# Nanobody swaps against an archaeal Roadblock/LAMTOR2 protein

The binder, a 117-residue nanobody, covered a surface formed by the target's N-terminal helix, neighbouring strands and loops, and C-terminal end. The target was a Roadblock/LAMTOR2 domain-containing protein from a Thermoprotei archaeon, possibly just one domain of it. All structures and binding effects here were computed, not measured.

Target sequence: MSSRYDQMKETLLKLIKDNPHIDFAEIVSTDGLPIISSIDSPEEESKIAAMAAAISGVAERFATELKKGKIDQVSLFADNGGVIIVSITPEAYLAVTFTAGAKLGLILHDINMTRRKLSEFMS

Starting nanobody: DVQLVESGGGVVQPGGSLRLSCVASGYSDSVVIFGWYRQAPGKEREKVAHIAYGRGAEYADSAKGRFTISRDESKNTVYLQMNSLRPEDTAAYYCRARYLDNLRYYWGQGTLVTVSS

Modelled complex:
Amino acid sequence: MSSRYDQMKETLLKLIKDNPHIDFAEIVSTDGLPIISSIDSPEEESKIAAMAAAISGVAERFATELKKGKIDQVSLFADNGGVIIVSITPEAYLAVTFTAGAKLGLILHDINMTRRKLSEFMS
Amino acid sequence: DVQLVESGGGVVQPGGSLRLSCVASGYSDSVVIFGWYRQAPGKEREKVAHIAYGRGAEYADSAKGRFTISRDESKNTVYLQMNSLRPEDTAAYYCRARYLDNLRYYWGQGTLVTVSS
């Protein structure tokens, strides 16, 4: 029997299945707790959730100080891949990690479709 | 109309055991995190344990090895099994639930645990 939680987890897993370079996706509360994750590793889930919330909190403060409004997306690009964090609701983020070589336009399209679907489940 | 109802508190001798229960009313599969907190007289409320839907439990240092949190996902109920109880465990114990819908926290009204000879 599918619950709303399970449907949201299926949505995360589909994002990964459709995008070979995406290796992890997680719904994170703004206070840094994992809510739903694409993996079953409590230690890794908690570390990523805490870091995603911390980065987003600093980004939000920065945007507010510069009078740019509310943060919609934070993107990190590093030598071996990157992290994209987007808002789902005022209380939740979608954090997505990807490997090097990802086609950014394609994964951003799917990330944005995914966050819209997730927000419908959470409203 | 979210309601959390704790039960299972009482008086017990040192070394004894109690099992606390908390039933969350509302949407049946909407609680993503249950927690147990406690507040001793004259002290601040502190976390004892929490458990998330589909993942494991986490414990405060004071509870590790003696307390076990568990949930019955079919009944939207969380339990705290407390073994090897000590006088310093005397406190009001509160259930807390975080709902998927808005990720807000809701508190129960508490159940009293007294450990004394």

Numbering runs sequentially along each chain, without an antibody scheme. Swaps are always in the binder, and each mutant was built from and compared with the incumbent, the best design up to that point.

## Arg98→Lys

If tested, Arg98→Lys should come out ahead of the starting design. In CDR3, the arginine had hydrogen-bonded to target Ser29 and formed a salt bridge with target Asp31. Lysine kept only the salt bridge, while binder Tyr53 gained packing on target Ser2, and binder Tyr105 on Asp31. The slimmer cation may have let its neighbours settle closer. This mutant became the incumbent.

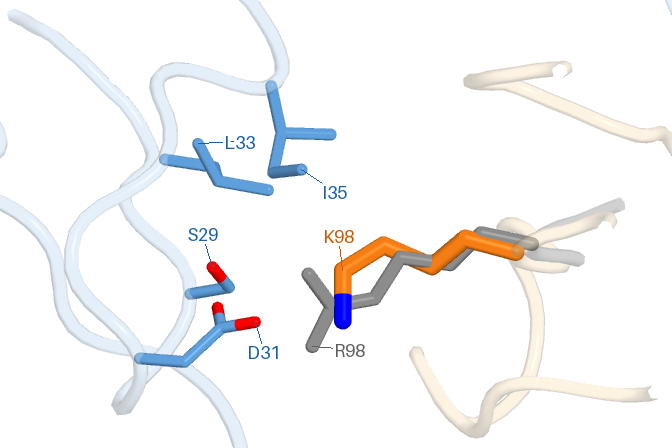
Arg98→Lys near target Ser29, Asp31, Leu33 and Ile35, with the old side chain gray, the new one orange and target residues blue. Each close-up shows one of several predicted models, with close polar atoms joined by dashes; the text counts only contacts that most of the models share.

## Leu100→Val

Leu100→Val made predicted binding much weaker. This CDR3 leucine had rested against Arg4, Tyr5 and Met8 of the target's first helix, and with valine no reliable complex emerged. Shorter reach may have mattered in this background, though no contacts were available to confirm it. Leucine stayed.

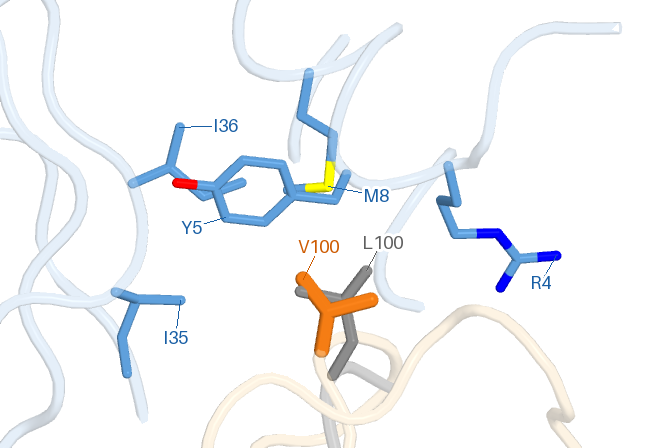
Leu100→Val beside target Arg4, Tyr5 and Met8.

## Val32→Leu

The binder with Val32→Leu was a far weaker predicted hit than the incumbent. Valine, in CDR1, had packed against target Ile35, and the mutant could not be placed with confidence. Since both side chains are hydrophobic, size or branching was the likely difficulty.

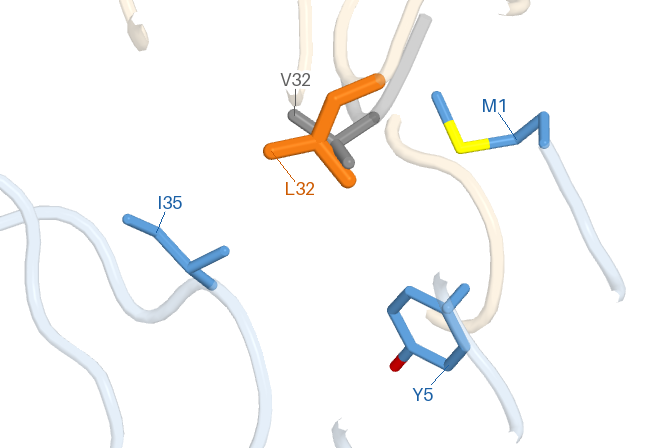
Val32→Leu near target Met1, Tyr5 and Ile35.

## Tyr105→Phe

For Tyr105→Phe, the computed call was about even. The CDR3 tyrosine had hydrogen-bonded to and packed on target Asp31. Phenylalanine, lacking the hydroxyl, lay against target Leu33 instead, so a nonpolar contact apparently offset a polar one. The incumbent was kept.

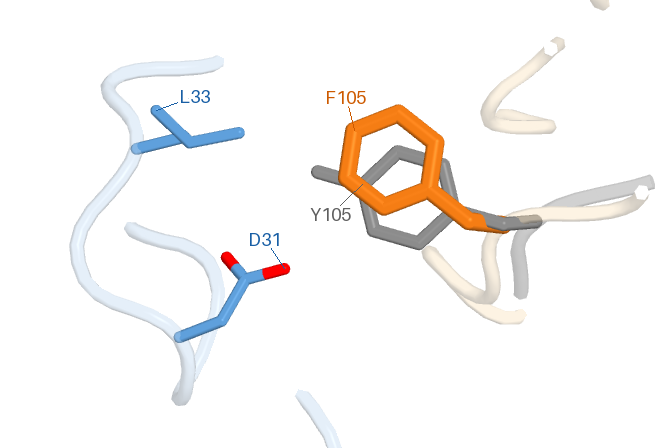
Tyr105→Phe beside target Asp31 and Leu33.

## Tyr53→Phe/Arg55→Gly/Leu103→Lys

Benchmarked against the incumbent, Tyr53→Phe/Arg55→Gly/Leu103→Lys ranked far lower for predicted binding, with no dependable pose. In CDR2, Tyr53 had packed on target Ser2 and Tyr5, while Arg55 had paired with target Glu45 and hydrogen-bonded to the backbone of target Pro34 and Ile35. In CDR3, Leu103 had nestled among target Ser29, Ile35, Glu91, Ala92 and Met122. Losing a salt bridge or burying a charge could each have hurt, but the effects could not be separated.

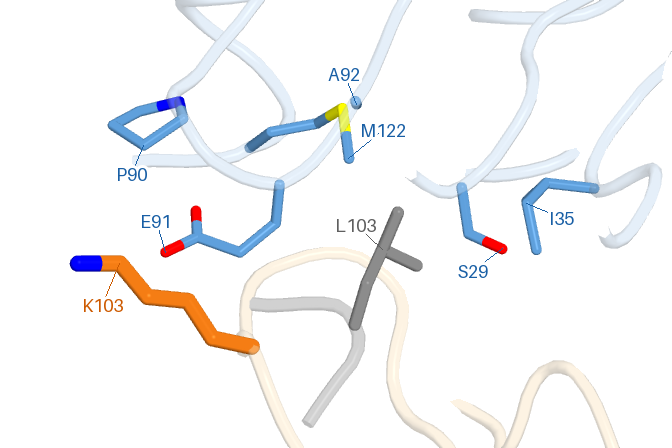
Leu103→Lys, laid onto the earlier design's pose, among target Ser29, Ile35, Glu91, Ala92 and Met122.

## Tyr99→Phe

For the Tyr99→Phe mutant, predicted affinity declined. Neither ring made steady contact with the target from this CDR3 position, although binder Tyr53 lost its packing on target Ser2. The contacts offered no clear explanation, and tyrosine stayed.

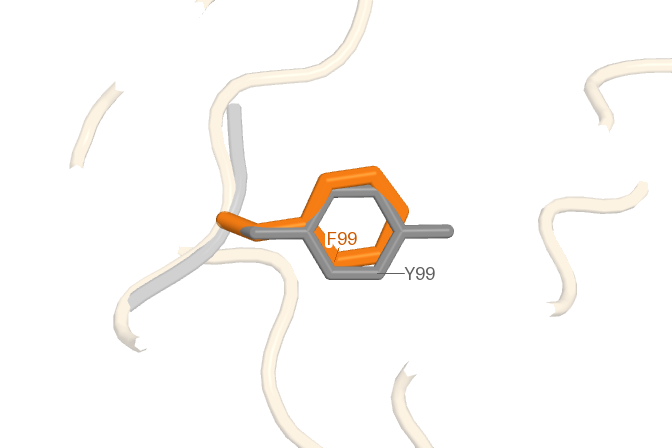
Tyr99→Phe, with no target residue close enough to be drawn.

## Ala52→Leu

Ala52→Leu would be expected to fall behind the incumbent in a test. The CDR2 alanine had no lasting target contact. Leucine reached target Pro34, but binder Arg55 stopped packing on that proline and binder Tyr53 left target Ser2. The added bulk seemed to displace existing contacts, and the swap was dropped.

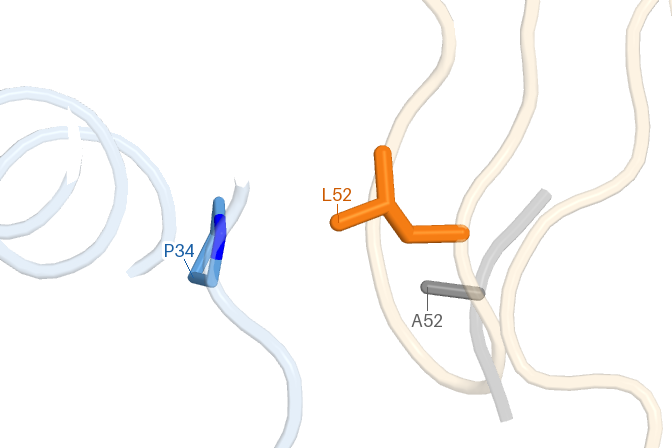
Ala52→Leu beside target Pro34.

## Asp29→Tyr/Tyr53→Asn/Arg55→Trp

Asp29→Tyr/Tyr53→Asn/Arg55→Trp greatly weakened modelled binding and left the pose uncertain. Binder Asp29, in CDR1, had only grazed target Met1 and Arg4. The other swaps removed the ring lying on target Tyr5 and the charge paired with target Glu45. Either loss was a plausible cause, but none of the swaps was isolated.

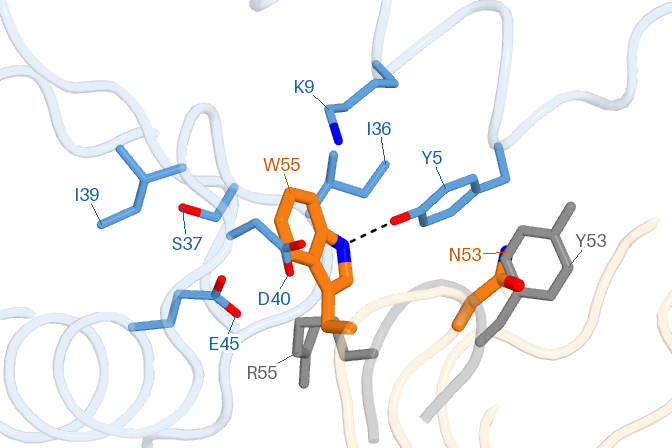
Arg55→Trp and Tyr53→Asn near target Tyr5, Ile36, Ser37 and Glu45.

## Glu58→Ser

The binder with Glu58→Ser was predicted to be a much weaker hit, with no reliable placement on the target. This CDR2 glutamate had merely brushed target Ser46, too little contact to explain so large a drop.

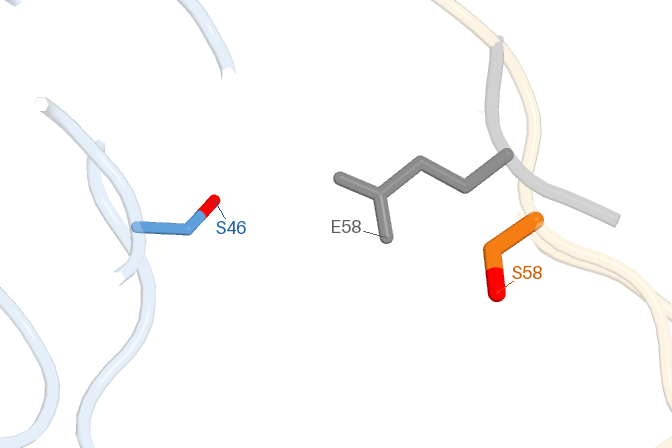
Glu58→Ser near target Ser46.

## Gly54→Tyr

The computed call on Gly54→Tyr was far worse. The CDR2 glycine had made only faint contact with target Tyr5, and the mutant gave no trustworthy complex. A large ring may have crowded the helix, or the loop may have needed a backbone shape that glycine adopts more easily.

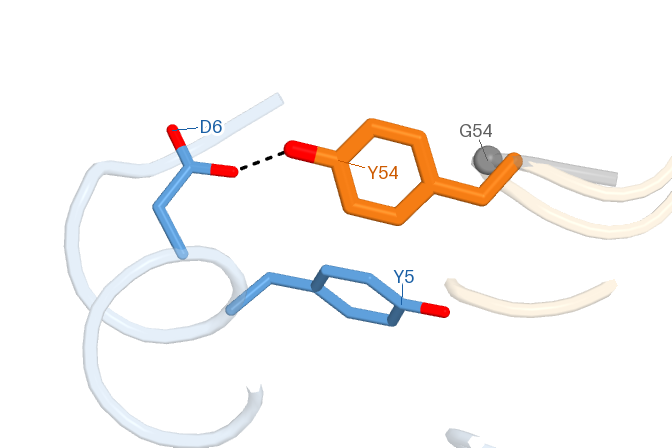
Gly54→Tyr near target Tyr5 and Asp6.

## Ser30→Leu/Tyr53→Phe/Gly54→Met

Against the incumbent, Ser30→Leu/Tyr53→Phe/Gly54→Met ranked far lower for modelled binding and had no well-defined pose. Ser30, in CDR1, had touched target Met1, with binder Tyr53 and Gly54 beside target Tyr5. The result was consistent with bulk being unwelcome at position 54, but the other swaps could also have contributed.

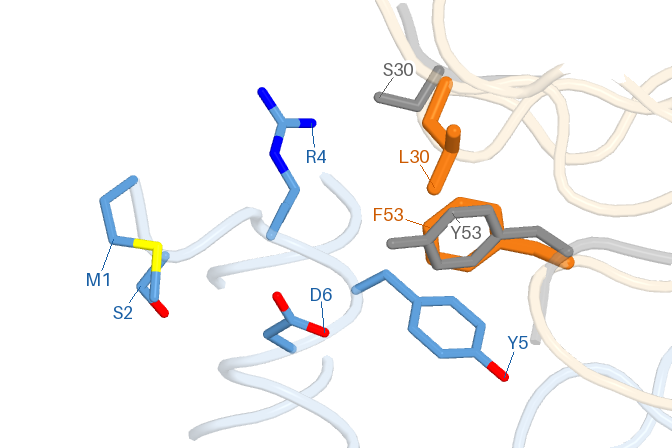
Tyr53→Phe and Ser30→Leu near target Met1, Ser2, Arg4 and Tyr5.

## Tyr53→Arg

For the Tyr53→Arg mutant, predicted affinity fell steeply, and no convincing complex formed. Tyrosine had packed on target Ser2 and Tyr5, with a backbone hydrogen bond to the latter. A flexible, charged side chain was probably a poor substitute for a flat ring against another aromatic.

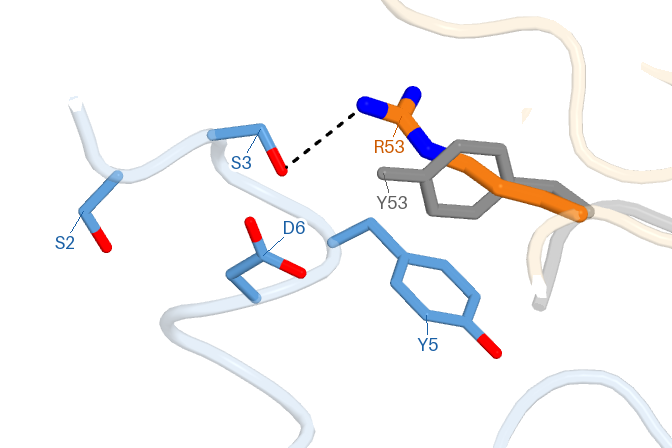
Tyr53→Arg near target Ser2, Ser3, Tyr5 and Asp6.

## Leu103→Met

If tested, Leu103→Met should trail the incumbent. Methionine kept leucine's packing on target Ser29, Ile35, Ala92 and Met122 but lost target Glu91. The unbranched, more flexible chain may have filled this largely nonpolar hollow less snugly, and leucine stayed.

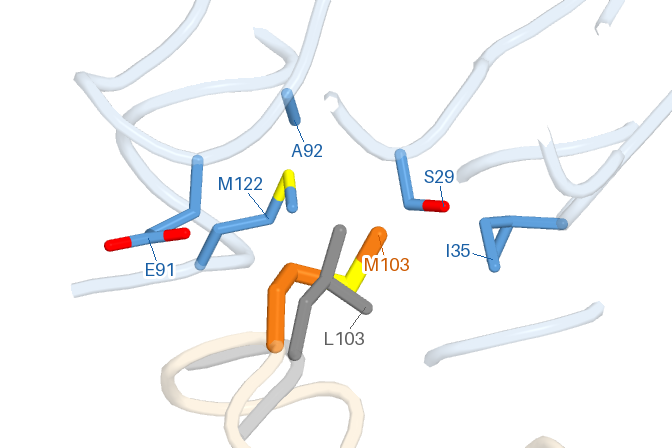
Leu103→Met among target Ser29, Ile35, Glu91, Ala92 and Met122.

## Ser28→Asp/Leu100→Val/Tyr105→Phe

Ser28→Asp/Leu100→Val/Tyr105→Phe made predicted binding stronger. Position 28, in CDR1, went from grazing target Met1 to grazing target Ser2. Val100 kept leucine's contacts with target Arg4, Tyr5 and Met8. Phe105 gave up the hydrogen bond to target Asp31 but still packed there, and added packing and a backbone hydrogen bond with target Glu91.

Elsewhere, binder Tyr27 reached target Ser123, and binder Asp29 hydrogen-bonded to the backbone of target Met1 and Ser2. Three contacts disappeared: binder Tyr53 with target Ser2, the hydrogen bond from binder Arg55 to target Pro34, and the salt bridge from binder Lys98 to target Asp31.

Alone, Leu100→Val had been strongly unfavorable and Tyr105→Phe neutral. Ser28→Asp was never tried separately, so the gain belonged to the combination, which may have reseated the loops. All three swaps were carried forward.

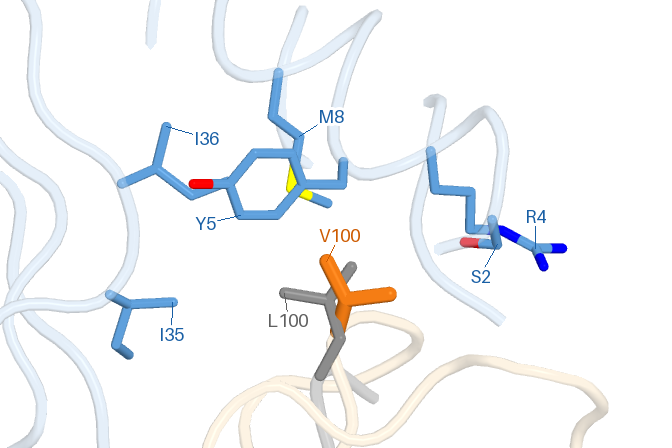
Leu100→Val beside target Arg4, Tyr5, Met8 and Ile35.

## Arg96→Phe

The binder with Arg96→Phe was a far weaker predicted hit, and its pose was unresolved. Arg96, at the base of CDR3, had formed a salt bridge with target Asp31. Phenylalanine could not replace that pairing and probably left the carboxylate without a partner.

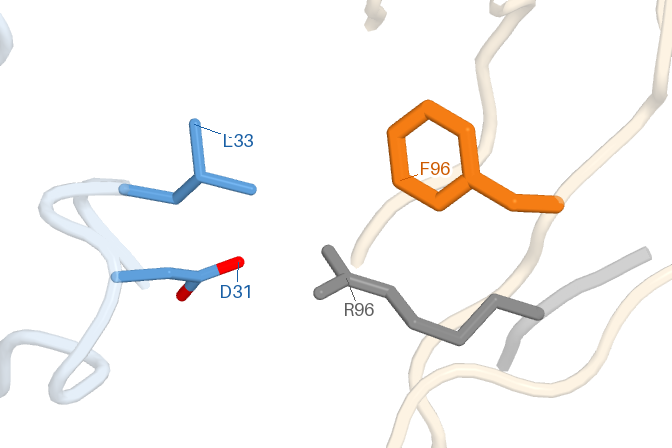
Arg96→Phe near target Asp31 and Leu33.

## Tyr53→His

For Tyr53→His, the computed call was worse. Histidine packed on target Met1 and Tyr5, just as tyrosine did in the incumbent, so the contacts alone did not explain the decline. Its smaller, more polar ring may have covered them less well, though it preserved a pose where arginine had not.

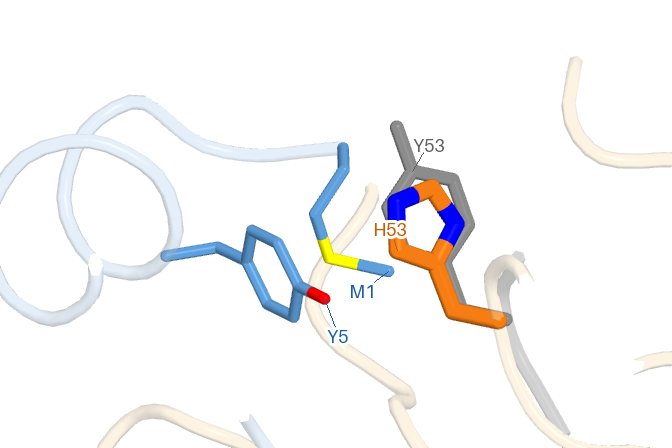
Tyr53→His beside target Met1 and Tyr5.

## Lys98→Leu

Benchmarked against the incumbent, Lys98→Leu ranked far higher for predicted binding. The lysine, by then without its salt bridge, had packed on target Ser29 and Ile35 and hydrogen-bonded to Ser29 and the backbone of target Glu91. Leucine simply packed on Ile35. Binder Phe105 moved from target Asp31 to Ser29, binder Val32 left target Met1, and binder Leu103 left Ile35.

The gain therefore came with fewer contacts. Holding an unpaired charge beside a hydrophobic side chain may have cost more than its hydrogen bonds returned. This mutant became the incumbent.

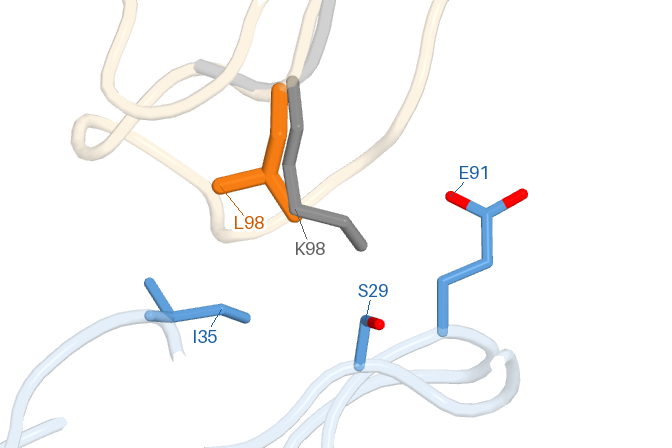
Lys98→Leu near target Ser29, Ile35 and Glu91.

## Leu103→Glu

For the Leu103→Glu mutant, predicted affinity dropped sharply, with no credible pose. Leucine had sat among target Met8, Ile88, Ala92 and Met122, with a backbone hydrogen bond to target Thr89. Glutamate would probably have had to shed water there without finding a countercharge. Leucine stayed.

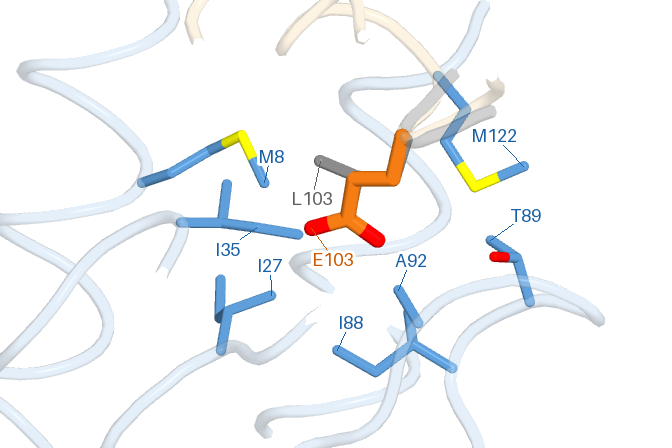
Leu103→Glu among target Met8, Ile88, Thr89, Ala92 and Met122.

## The resulting design

The best design overall was the Lys98→Leu mutant, which differed from the start by Ser28→Asp/Arg98→Leu/Leu100→Val/Tyr105→Phe. It had a confidently modelled interface and was predicted to bind far better than the starting nanobody.

Final nanobody: DVQLVESGGGVVQPGGSLRLSCVASGYDDSVVIFGWYRQAPGKEREKVAHIAYGRGAEYADSAKGRFTISRDESKNTVYLQMNSLRPEDTAAYYCRALYVDNLRFYWGQGTLVTVSS

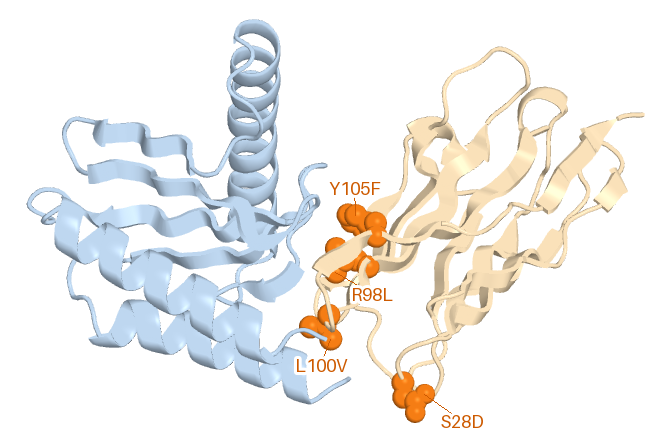
The whole final complex, with the target pale blue, the binder pale orange and the side chains that differ from the start as orange spheres.

## What this target wants from a binder

The predictions favored a hydrophobic centre: binder Leu98 and Val32 on target Ile35, and binder Leu103 in the hollow lined by target Met8, Ile88, Ala92 and Met122. On the target's first helix, they favored tyrosine at binder position 53 and an aliphatic side chain at 100. Valine served at 100 only alongside Asp28 and Phe105.

Charged residues sat around this centre with matching partners. Binder Arg96 paired with target Asp31 and was costly to replace. Binder Arg55, Asp101 and Arg104 paired with target Glu45, Arg4 and Glu91 respectively, though their individual contributions were not tested.

The predictions disfavored extra bulk at binder positions 32, 52 and 54, arginine or histidine at 53, and glutamate or even methionine at 103. They also favored keeping binder Glu58 and Tyr99, so sparse contact with the target did not mean a position was free to change.